# Mutating a minibinder against glycine reductase

This site on glycine reductase, from Bacillota, poses a mixed chemical problem. Nonpolar side chains lie beside aspartates on a helix, while a neighbouring loop exposes backbone groups and both kinds of charge. A binder has to cover the greasy surface without leaving buried polar groups unpartnered.

Target sequence, possibly one domain of the protein: MKESVKMFIVTNNSKIKESFPEKDVRLIDTSYIGVLEECRKYIHKGSKLLSHPLYGSVKPNETPYRTVIMAEGDGLDYQSVELIEDAINTASKFQNDKKTPNWIESVMDDFRVIDLDIMTNTISRIQYEY

Starting minibinder, 87 residues: SKEEVIKLIKEAMYYVEKVLESGEYEKYRDEIKDLAERIKGYITEHNSQYMIASSQLTDDTDDEDMIRNDYTVGLRVLKIALKRAQQ

Backbone model:
């Protein structure tokens, strides 16, 4: 990839914003599914998914945190629509089956650290490929 | 003990890595589950990564894409857990 993709990151994890201040990180104070729903809004405006909206995540009914990597685009990407709808449905099924516990802060922080670790590797891979 | 949990983490990583490399996701499922349950025995308020890893490694699904995801994420959590246990 000689030319960079215009990447942005949708997340509810403040550690992502803190670790990548030079990147377009769109930090939202919302739920796991709320992050996915925000991604869906972007997809319908012409953006596309660069990372899988469900895979690369701890179980949706355990972790409160989700980070998704996207590219700006110029038309509806049908694959992204399919992936985001499947992800929302699957995450909803997990959360309906078992509600996310009210974790103490030390556990919440571990979920943020784990999300950052996973997404740091994903960001590096995407930047290399695109 | 600390040495015991490090051994369990390394064994779990070994089997998870083999399964991810081979794509034979059912081959070591029982072994991985057993190791995950034994790691679960070391959970305290200061090492929630053991709980998170155990949960990823014991997901009750037949979906190979989900198993691959669970093991991929679980391996990352195990690596964090190992690094912390060795400090």
């Amino acid at each position: 990839m000689k030319e960079s993709v215009k990447m942005f990151i949708v997340t509810n994890n403040s550690k992502i914003k803190e670790s990548f201040p030079e990147k377009d990180v769109r930090l939202i104070d919302t739920s796991y599914i709320g992050v996915l729903e925000e991604c869906r809004k972007y997809i319908h405006k012409g953006s596309k998914l660069l990372s899988h909206p469900l895979y690369g995540s701890v179980k949706p009914n355990e972790t409160p945190y989700r980070t998704v990597i996207m590219a700006e685009g110029d038309g509806l990407d049908y694959q992204s629509v399919e992936l985001i709808e499947d992800a929302i449905n699957t995450a909803s099924k997990f959360q309906n089956d078992k509600k996310t516990p009210n974790w103490i802060e030390s556990v919440m922080d571990d979920f943020r650290v784990i999300d950052l670790d996973i997404m740091t590797n994903t960001i590096s891979r995407i930047q290399y490929e695109y | 003990s600390k040495e015991e949990v490090i051994k369990l983490i390394k064994e779990a990583m070994y089997y998870v890595e083999k399964v991810l490399e081979s794509g034979e996701y059912e081959k070591y499922r029982d072994e991985i589950k057993d190791l995950a349950e034994r790691i679960k025995g070391y959970i305290t308020e200061h090492n929630s990564q053991y709980m998170i890893a155990s949960s990823q490694l014991t997901d009750d699904t037949d979906d190979e894409d989900m198993i691959r995801n669970d093991y991929t994420v679980g391996l990352r959590v195990l690596k964090i857990a190992l690094k912390r246990a060795q400090q």

All structures and outcomes here are computed, and none rests on a binding measurement. The binder meets the target mainly through helices 3 and 4. Every mutation is in the binder, and each variant is built on and compared with the current lead, initially the starting design.

## Variant 1: p.Lys33Arg and p.Met66Phe

Lys33, in helix 2, has no lasting target contact, while Met66, in helix 4, rests against target Phe94. The modelled interaction gets stronger, and both mutations enter the current lead.

Arg33 stays out of contact, but Phe66 meets target Tyr55 and Thr90. Its broad, rigid ring probably suits this patch better than methionine does, although neither mutation is tested alone.

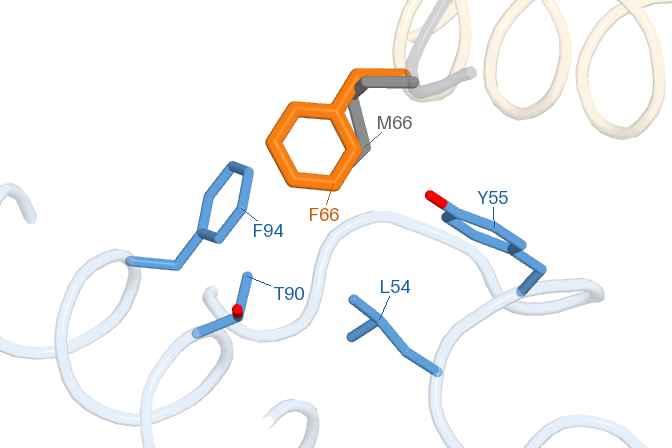
The p.Met66Phe site, with the old side chain gray, the new one orange, and target Leu54, Tyr55, Thr90 and Phe94 blue. The close-ups each come from a single predicted structure, whose polar contacts are dashed; a bond that most other predictions lack is treated as absent in the text.

## Variant 2: p.Arg76Thr and p.Val77Ala

In helix 4, Arg76 forms a salt bridge with target Asp117 and touches Ile118, while Val77 lies against target Ile114. Computed binding goes up, making this the current lead.

Thr76 fits against target Ile114, Asp117 and Ile118, and Ala77 only grazes Ile114. Binder Glu45 and Gln49 gain hydrogen bonds to target Ser106 and Asp110, respectively, while binder Ile52 leaves target Val58. Smaller side chains may let the binder settle in a way that outweighs the lost salt bridge.

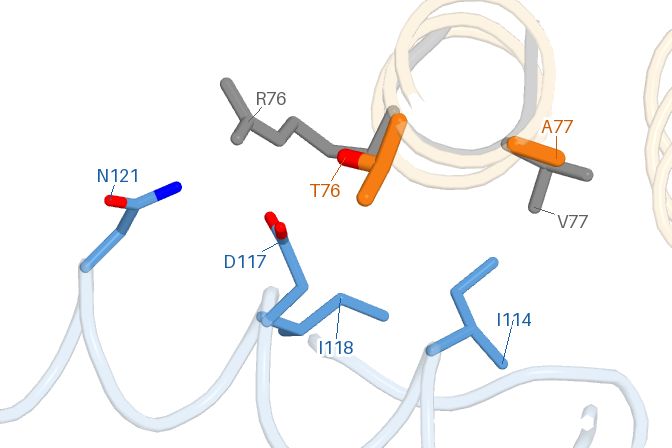
Mutations p.Arg76Thr and p.Val77Ala beside target Ile114, Asp117, Ile118 and Asn121.

## Variant 3: p.Thr76His and p.Arg84Lys

Thr76 contacts target Ile114, Asp117 and Ile118, and Arg84, further along helix 4, pairs with target Asp110. The combination is predicted to impair binding and is dropped.

His76 keeps those neighbours and adds a hydrogen bond to Asp117, but Lys84 has no stable partner. Binder Gln49 also loses a hydrogen bond to Asp110. Lysine retains the charge but may lack arginine's reach and bonding geometry.

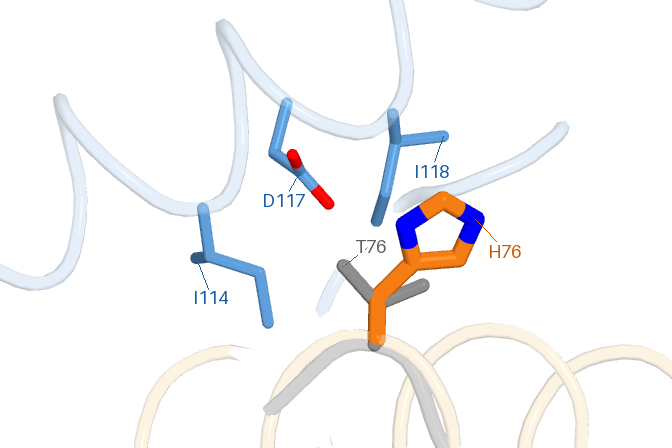
Mutation p.Thr76His with target Ile114, Asp117 and Ile118.

## Variant 4: p.Met51Arg and p.Asp65Gly

Met51, in helix 3, leans on target Trp103, and Asp65, in helix 4, on target Tyr55. Computed binding goes down sharply, so the current lead stands.

Arg51 still reaches Trp103, whereas Gly65 loses contact, and hydrogen bonds to target Ser106 and Asp110 disappear. Charge may be unwelcome in a largely nonpolar patch, and glycine may loosen the helix.

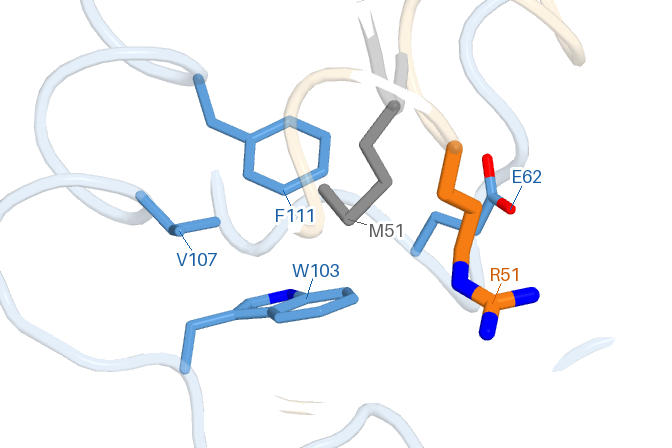
Mutation p.Met51Arg among target Glu62, Trp103, Val107 and Phe111.

## Variant 5: p.Gln56Arg and p.Ile80Met

Gln56, in helix 3, touches target Val58, while Ile80, in helix 4, covers target Ile114 and Asp117. The modelled interaction gets much weaker, and neither mutation is kept.

Arg56 sits close to target Lys59, suggesting repulsion between positive charges. Met80 contacts target Asp110, Val113 and Ile114, and may disturb binder Gln49, which loses part of its hold on Asp110.

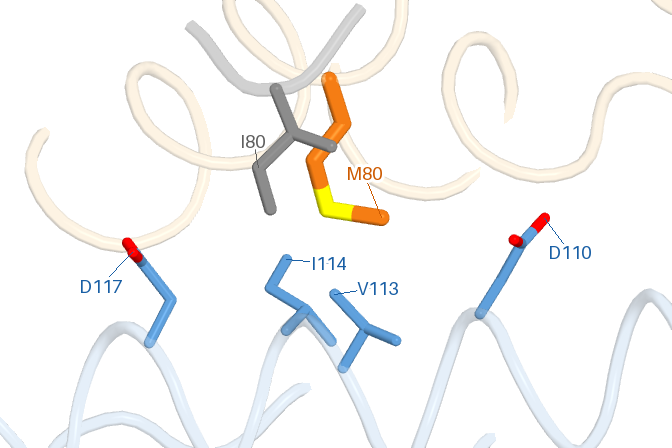
Mutation p.Ile80Met alongside target Asp110, Val113, Ile114 and Asp117.

## Variant 6: p.Asp65Gly and p.Gln86Glu

Asp65 touches target Tyr55, while Gln86, at the far end of helix 4, has no regular target partner. This pair is expected to hurt binding greatly and is set aside.

Neither new residue engages the target, and hydrogen bonds to target Lys59, Ser106 and Asp110 are lost. Glycine is the likelier cause, since it removes a contact, but the added charge at position 86 could contribute.

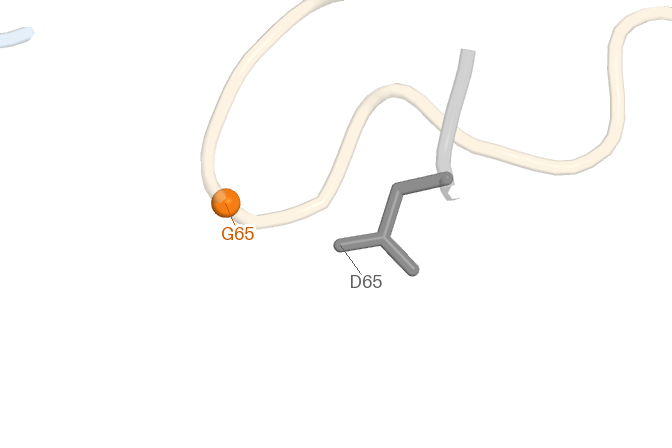
Mutation p.Asp65Gly, with the old binder overlaid on the new pose and no target residue near enough to draw.

## Variant 7: p.Gln49Ile and p.Asp65Gly

Gln49, in helix 3, hydrogen-bonds to the side chain and backbone of target Asp110, and Asp65 meets target Tyr55. Computed binding goes down, leaving the current lead in place.

Ile49 bonds to Asp110 through its own backbone and touches target Ile114. Gly65 makes no contact, and binder Asn69 also leaves Tyr55. The drop is smaller than in the earlier Gly65 variants, perhaps because the new nonpolar contact partly compensates.

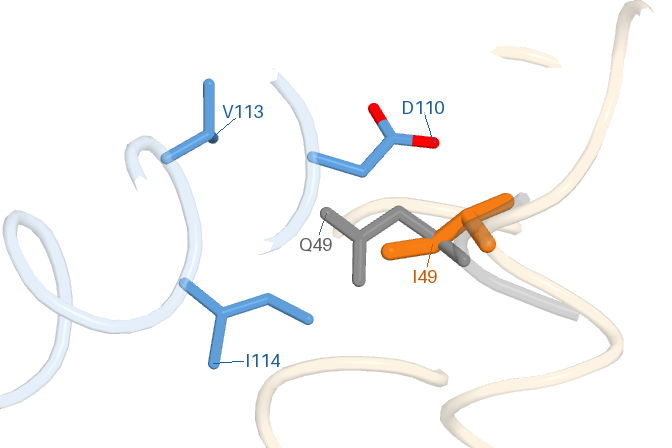
Mutation p.Gln49Ile near target Asp110, Val113 and Ile114.

## Variant 8: p.Gln49Arg and p.Ile52Arg

Gln49 bonds to target Asp110, and Ile52, a turn along helix 3, nestles against target Asp110, Phe111 and Ile114. The mutations are predicted to impair binding severely and are discarded.

No reliable bound arrangement emerges, so new contacts cannot be assigned. Burying a long, charged side chain in isoleucine's hydrophobic seat is a plausible cause.

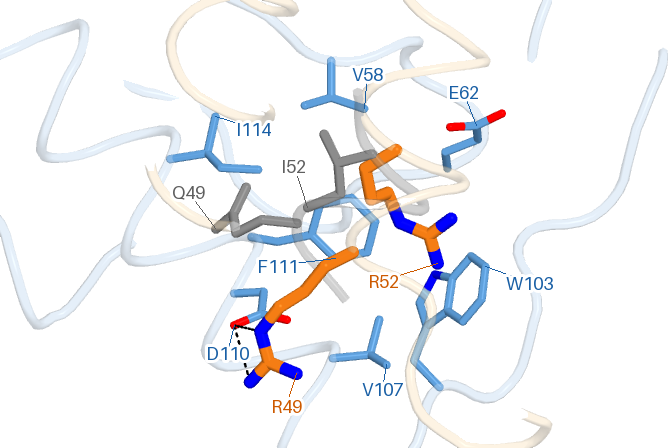
Mutations p.Gln49Arg and p.Ile52Arg with target residues including Val58, Asp110, Phe111 and Ile114.

## Variant 9: p.Tyr50Pro and p.Met51Arg

In helix 3, Tyr50 has no persistent target contact, while Met51 touches target Trp103. The modelled interaction becomes far weaker, and the current lead is retained.

Neither replacement holds the target, and contacts with target Ser106, Val107 and Asp110 are lost nearby. Proline lacks the backbone hydrogen that a helix needs, so it may distort this stretch and add to any cost of Arg51.

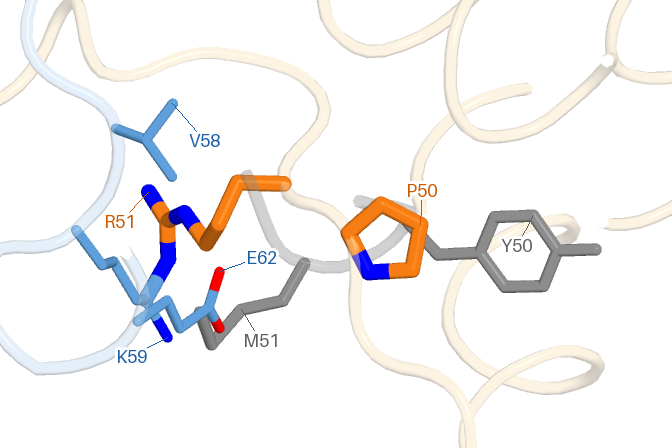
Mutations p.Tyr50Pro and p.Met51Arg, with the old binder superposed on the new pose, beside target Val58, Lys59 and Glu62.

## Variant 10: p.Gln49Ile and p.Met51Arg

Gln49 supplies hydrogen bonds to target Asp110, and Met51 lies on target Trp103. Together the mutations are expected to hurt binding, so neither carries forward.

Ile49 only brushes Asp110, Arg51 stays on Trp103, and binder Asp59 loses its salt bridge to target Lys59. Lost polar pairing may explain the decline. Arg51 is again suspect, though not isolated.

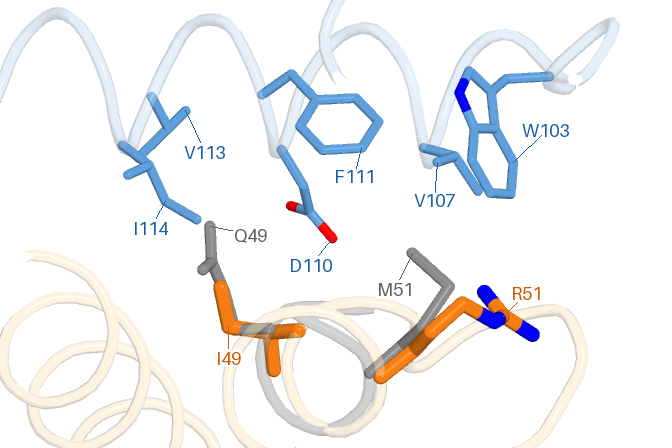
Mutations p.Gln49Ile and p.Met51Arg facing target residues including Trp103, Val107, Asp110 and Phe111.

## Variant 11: p.Asn69Leu and p.Val73Leu

In helix 4, Asn69 touches target Tyr55 and hydrogen-bonds to the backbone of target Gly56 and Ser57. Val73 contacts target Val58 and Ile118. Computed binding falls steeply, and the variant is dropped.

The binder's placement is too uncertain to describe contacts. Leucine's side chain cannot reproduce asparagine's hydrogen bonds, and extra bulk at position 73 may crowd the interface.

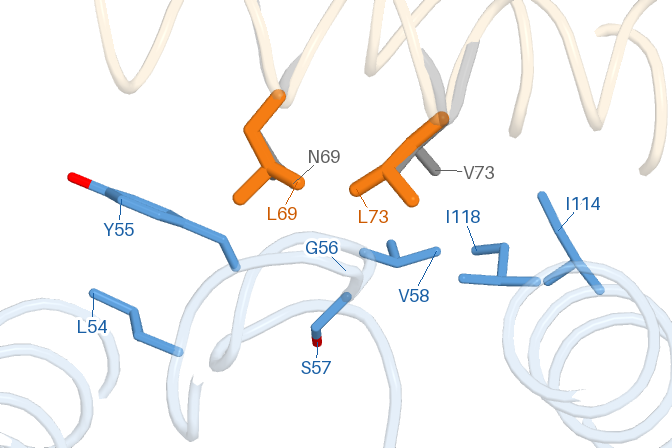
Mutations p.Asn69Leu and p.Val73Leu, overlaid on the current lead's pose, with target Leu54 through Val58, Ile114 and Ile118.

## Variant 12: p.Glu45Pro and p.Thr76Gln

Glu45, in a loop, bonds through its backbone to target Ser106, while Thr76 meets target Ile114, Asp117 and Ile118. Predicted binding is essentially unchanged, and the current lead stays.

Pro45 preserves the backbone bond, and Gln76 hydrogen-bonds to Asp117 while touching Ile118. Both positions appear tolerant, although opposing effects could cancel.

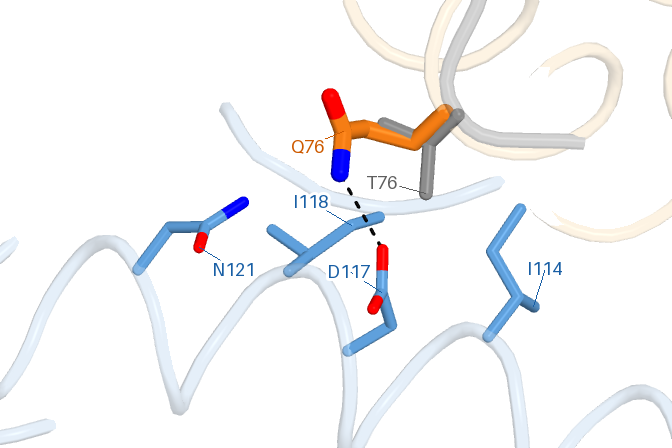
Mutation p.Thr76Gln next to target Ile114, Asp117, Ile118 and Asn121.

## Variant 13: p.Ser48Asp and p.Asp65Glu

Ser48, in helix 3, touches target Val107 and hydrogen-bonds to target Asp110. Asp65 rests on target Tyr55. A much weaker modelled interaction rules this variant out.

Asp48 loses the hydrogen bond and merely skims Val107, plausibly because Asp110 repels it. Glu65 loses Tyr55, suggesting that negative charge alone does not preserve that contact.

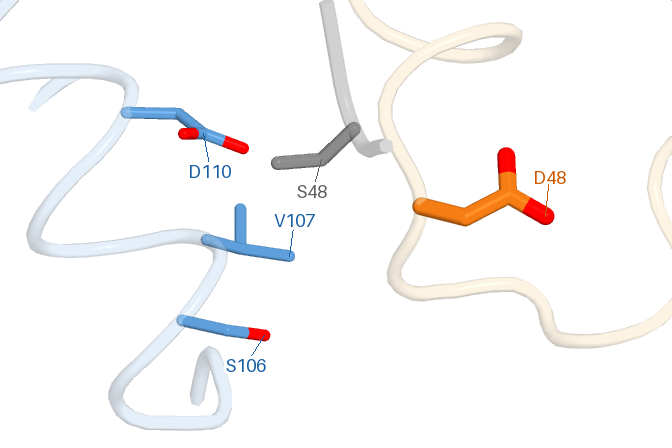
Mutation p.Ser48Asp opposite target Ser106, Val107 and Asp110.

## Variant 14: p.Phe66Ile and p.Asn69Leu

In the current lead, Phe66 lies against target Leu54 and Tyr55, while Asn69 touches Tyr55 and bonds to the adjoining loop backbone. Computed binding drops heavily, and both mutations are left behind.

Ile66 has no lasting contact, and Leu69 touches target Gly56 without hydrogen bonding. Hydrophobicity alone seems a poor substitute for the ring's shape and the amide's polar groups.

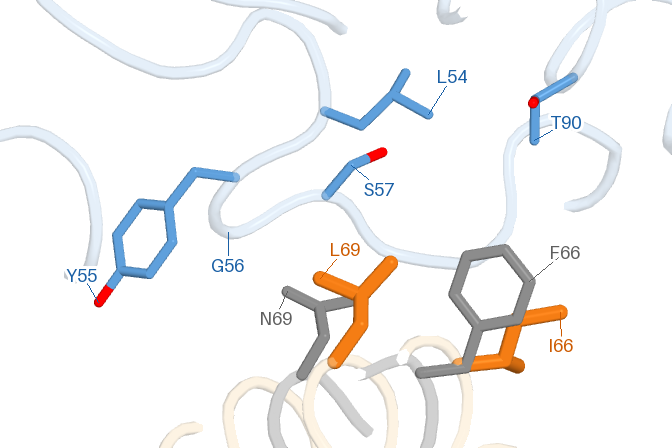
Mutations p.Phe66Ile and p.Asn69Leu with target Leu54 through Ser57 and Thr90.

## Variant 15: p.Gln56Tyr and p.Phe66Gly

Gln56 contacts target Val58, and Phe66 covers target Leu54 and Tyr55. The pair is predicted to impair binding greatly and is not adopted.

Tyr56 keeps Val58 and adds hydrogen bonds to target Glu62 and the backbone of target Lys59. Gly66 loses contact, however, and binder Gln49 and Ser55 lose hydrogen bonds. Removing the ring and loosening helix 4 may outweigh the new bonds, though tyrosine could itself disturb the fit.

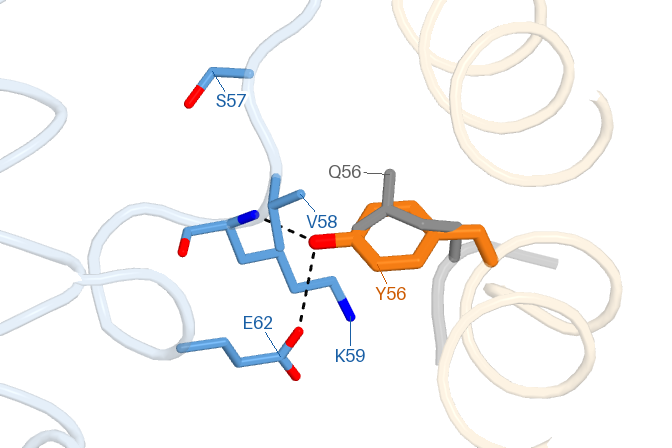
Mutation p.Gln56Tyr beside target Ser57, Val58, Lys59 and Glu62.

## Variant 16: p.Asn69Tyr and p.Arg84Phe

Asn69 holds the target loop at Tyr55, Gly56 and Ser57, and Arg84 forms a salt bridge with target Asp110. The modelled interaction gets far weaker, so the current lead remains.

The model gives no trustworthy placement. Tyrosine may be too large for asparagine's space, and phenylalanine cannot form a salt bridge.

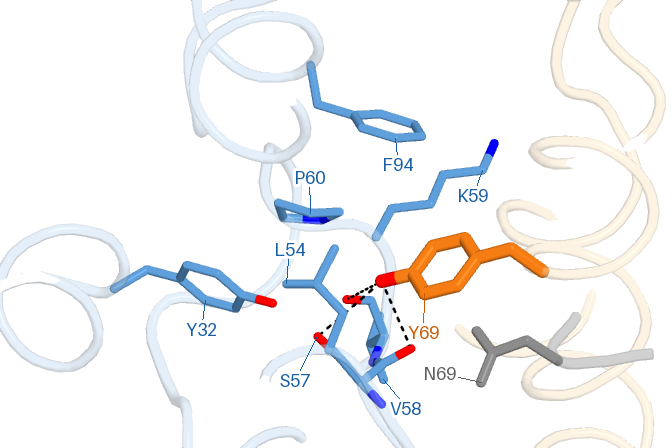
Mutation p.Asn69Tyr amid target residues including Leu54, Ser57, Val58 and Phe94.

## The resulting design

Variant 2 is the best overall, carrying p.Lys33Arg, p.Met66Phe, p.Arg76Thr and p.Val77Ala. It is predicted to bind better than the starting design, and its interface is modelled with confidence.

Final sequence: SKEEVIKLIKEAMYYVEKVLESGEYEKYRDEIRDLAERIKGYITEHNSQYMIASSQLTDDTDDEDFIRNDYTVGLTALKIALKRAQQ

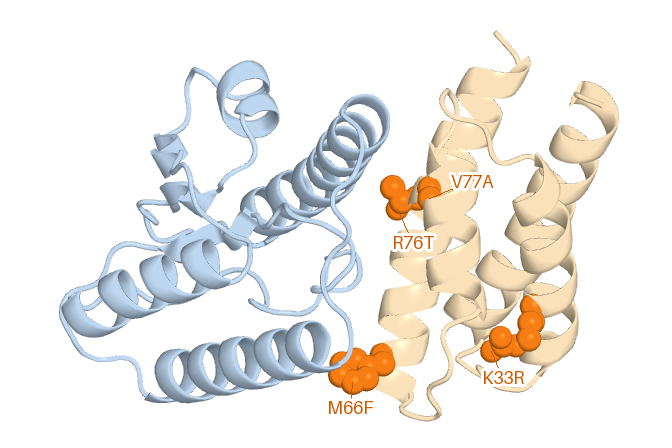
The final complex, with the target pale blue, the binder pale orange, and side chains that differ from the start as orange spheres.

## What this target wants from a binder

Because mutations come in pairs, preferences at single positions are inferences. At the target loop, the predictions favor a binder with an aromatic ring at position 66, a compact amide at 69 to bond with exposed backbone, and aspartate at 65. Binder Met51, Ile52, Val73 and Ile80 provide nonpolar cover for target Val58, Trp103, Phe111, Ile114 and Ile118.

The predictions also favor surrounding target Asp110 with hydrogen-bond donors: binder Ser48, Gln49 and Arg84. Binder Ser55 and Asp59 partner target Lys59. Threonine or glutamine suits binder position 76 when alanine occupies 77.

The models disfavor variants that put glycine or proline in the contacting helices, arginine in the nonpolar patch, or leucine or tyrosine at binder position 69, as well as those that bring a like charge beside target Lys59 or Asp110.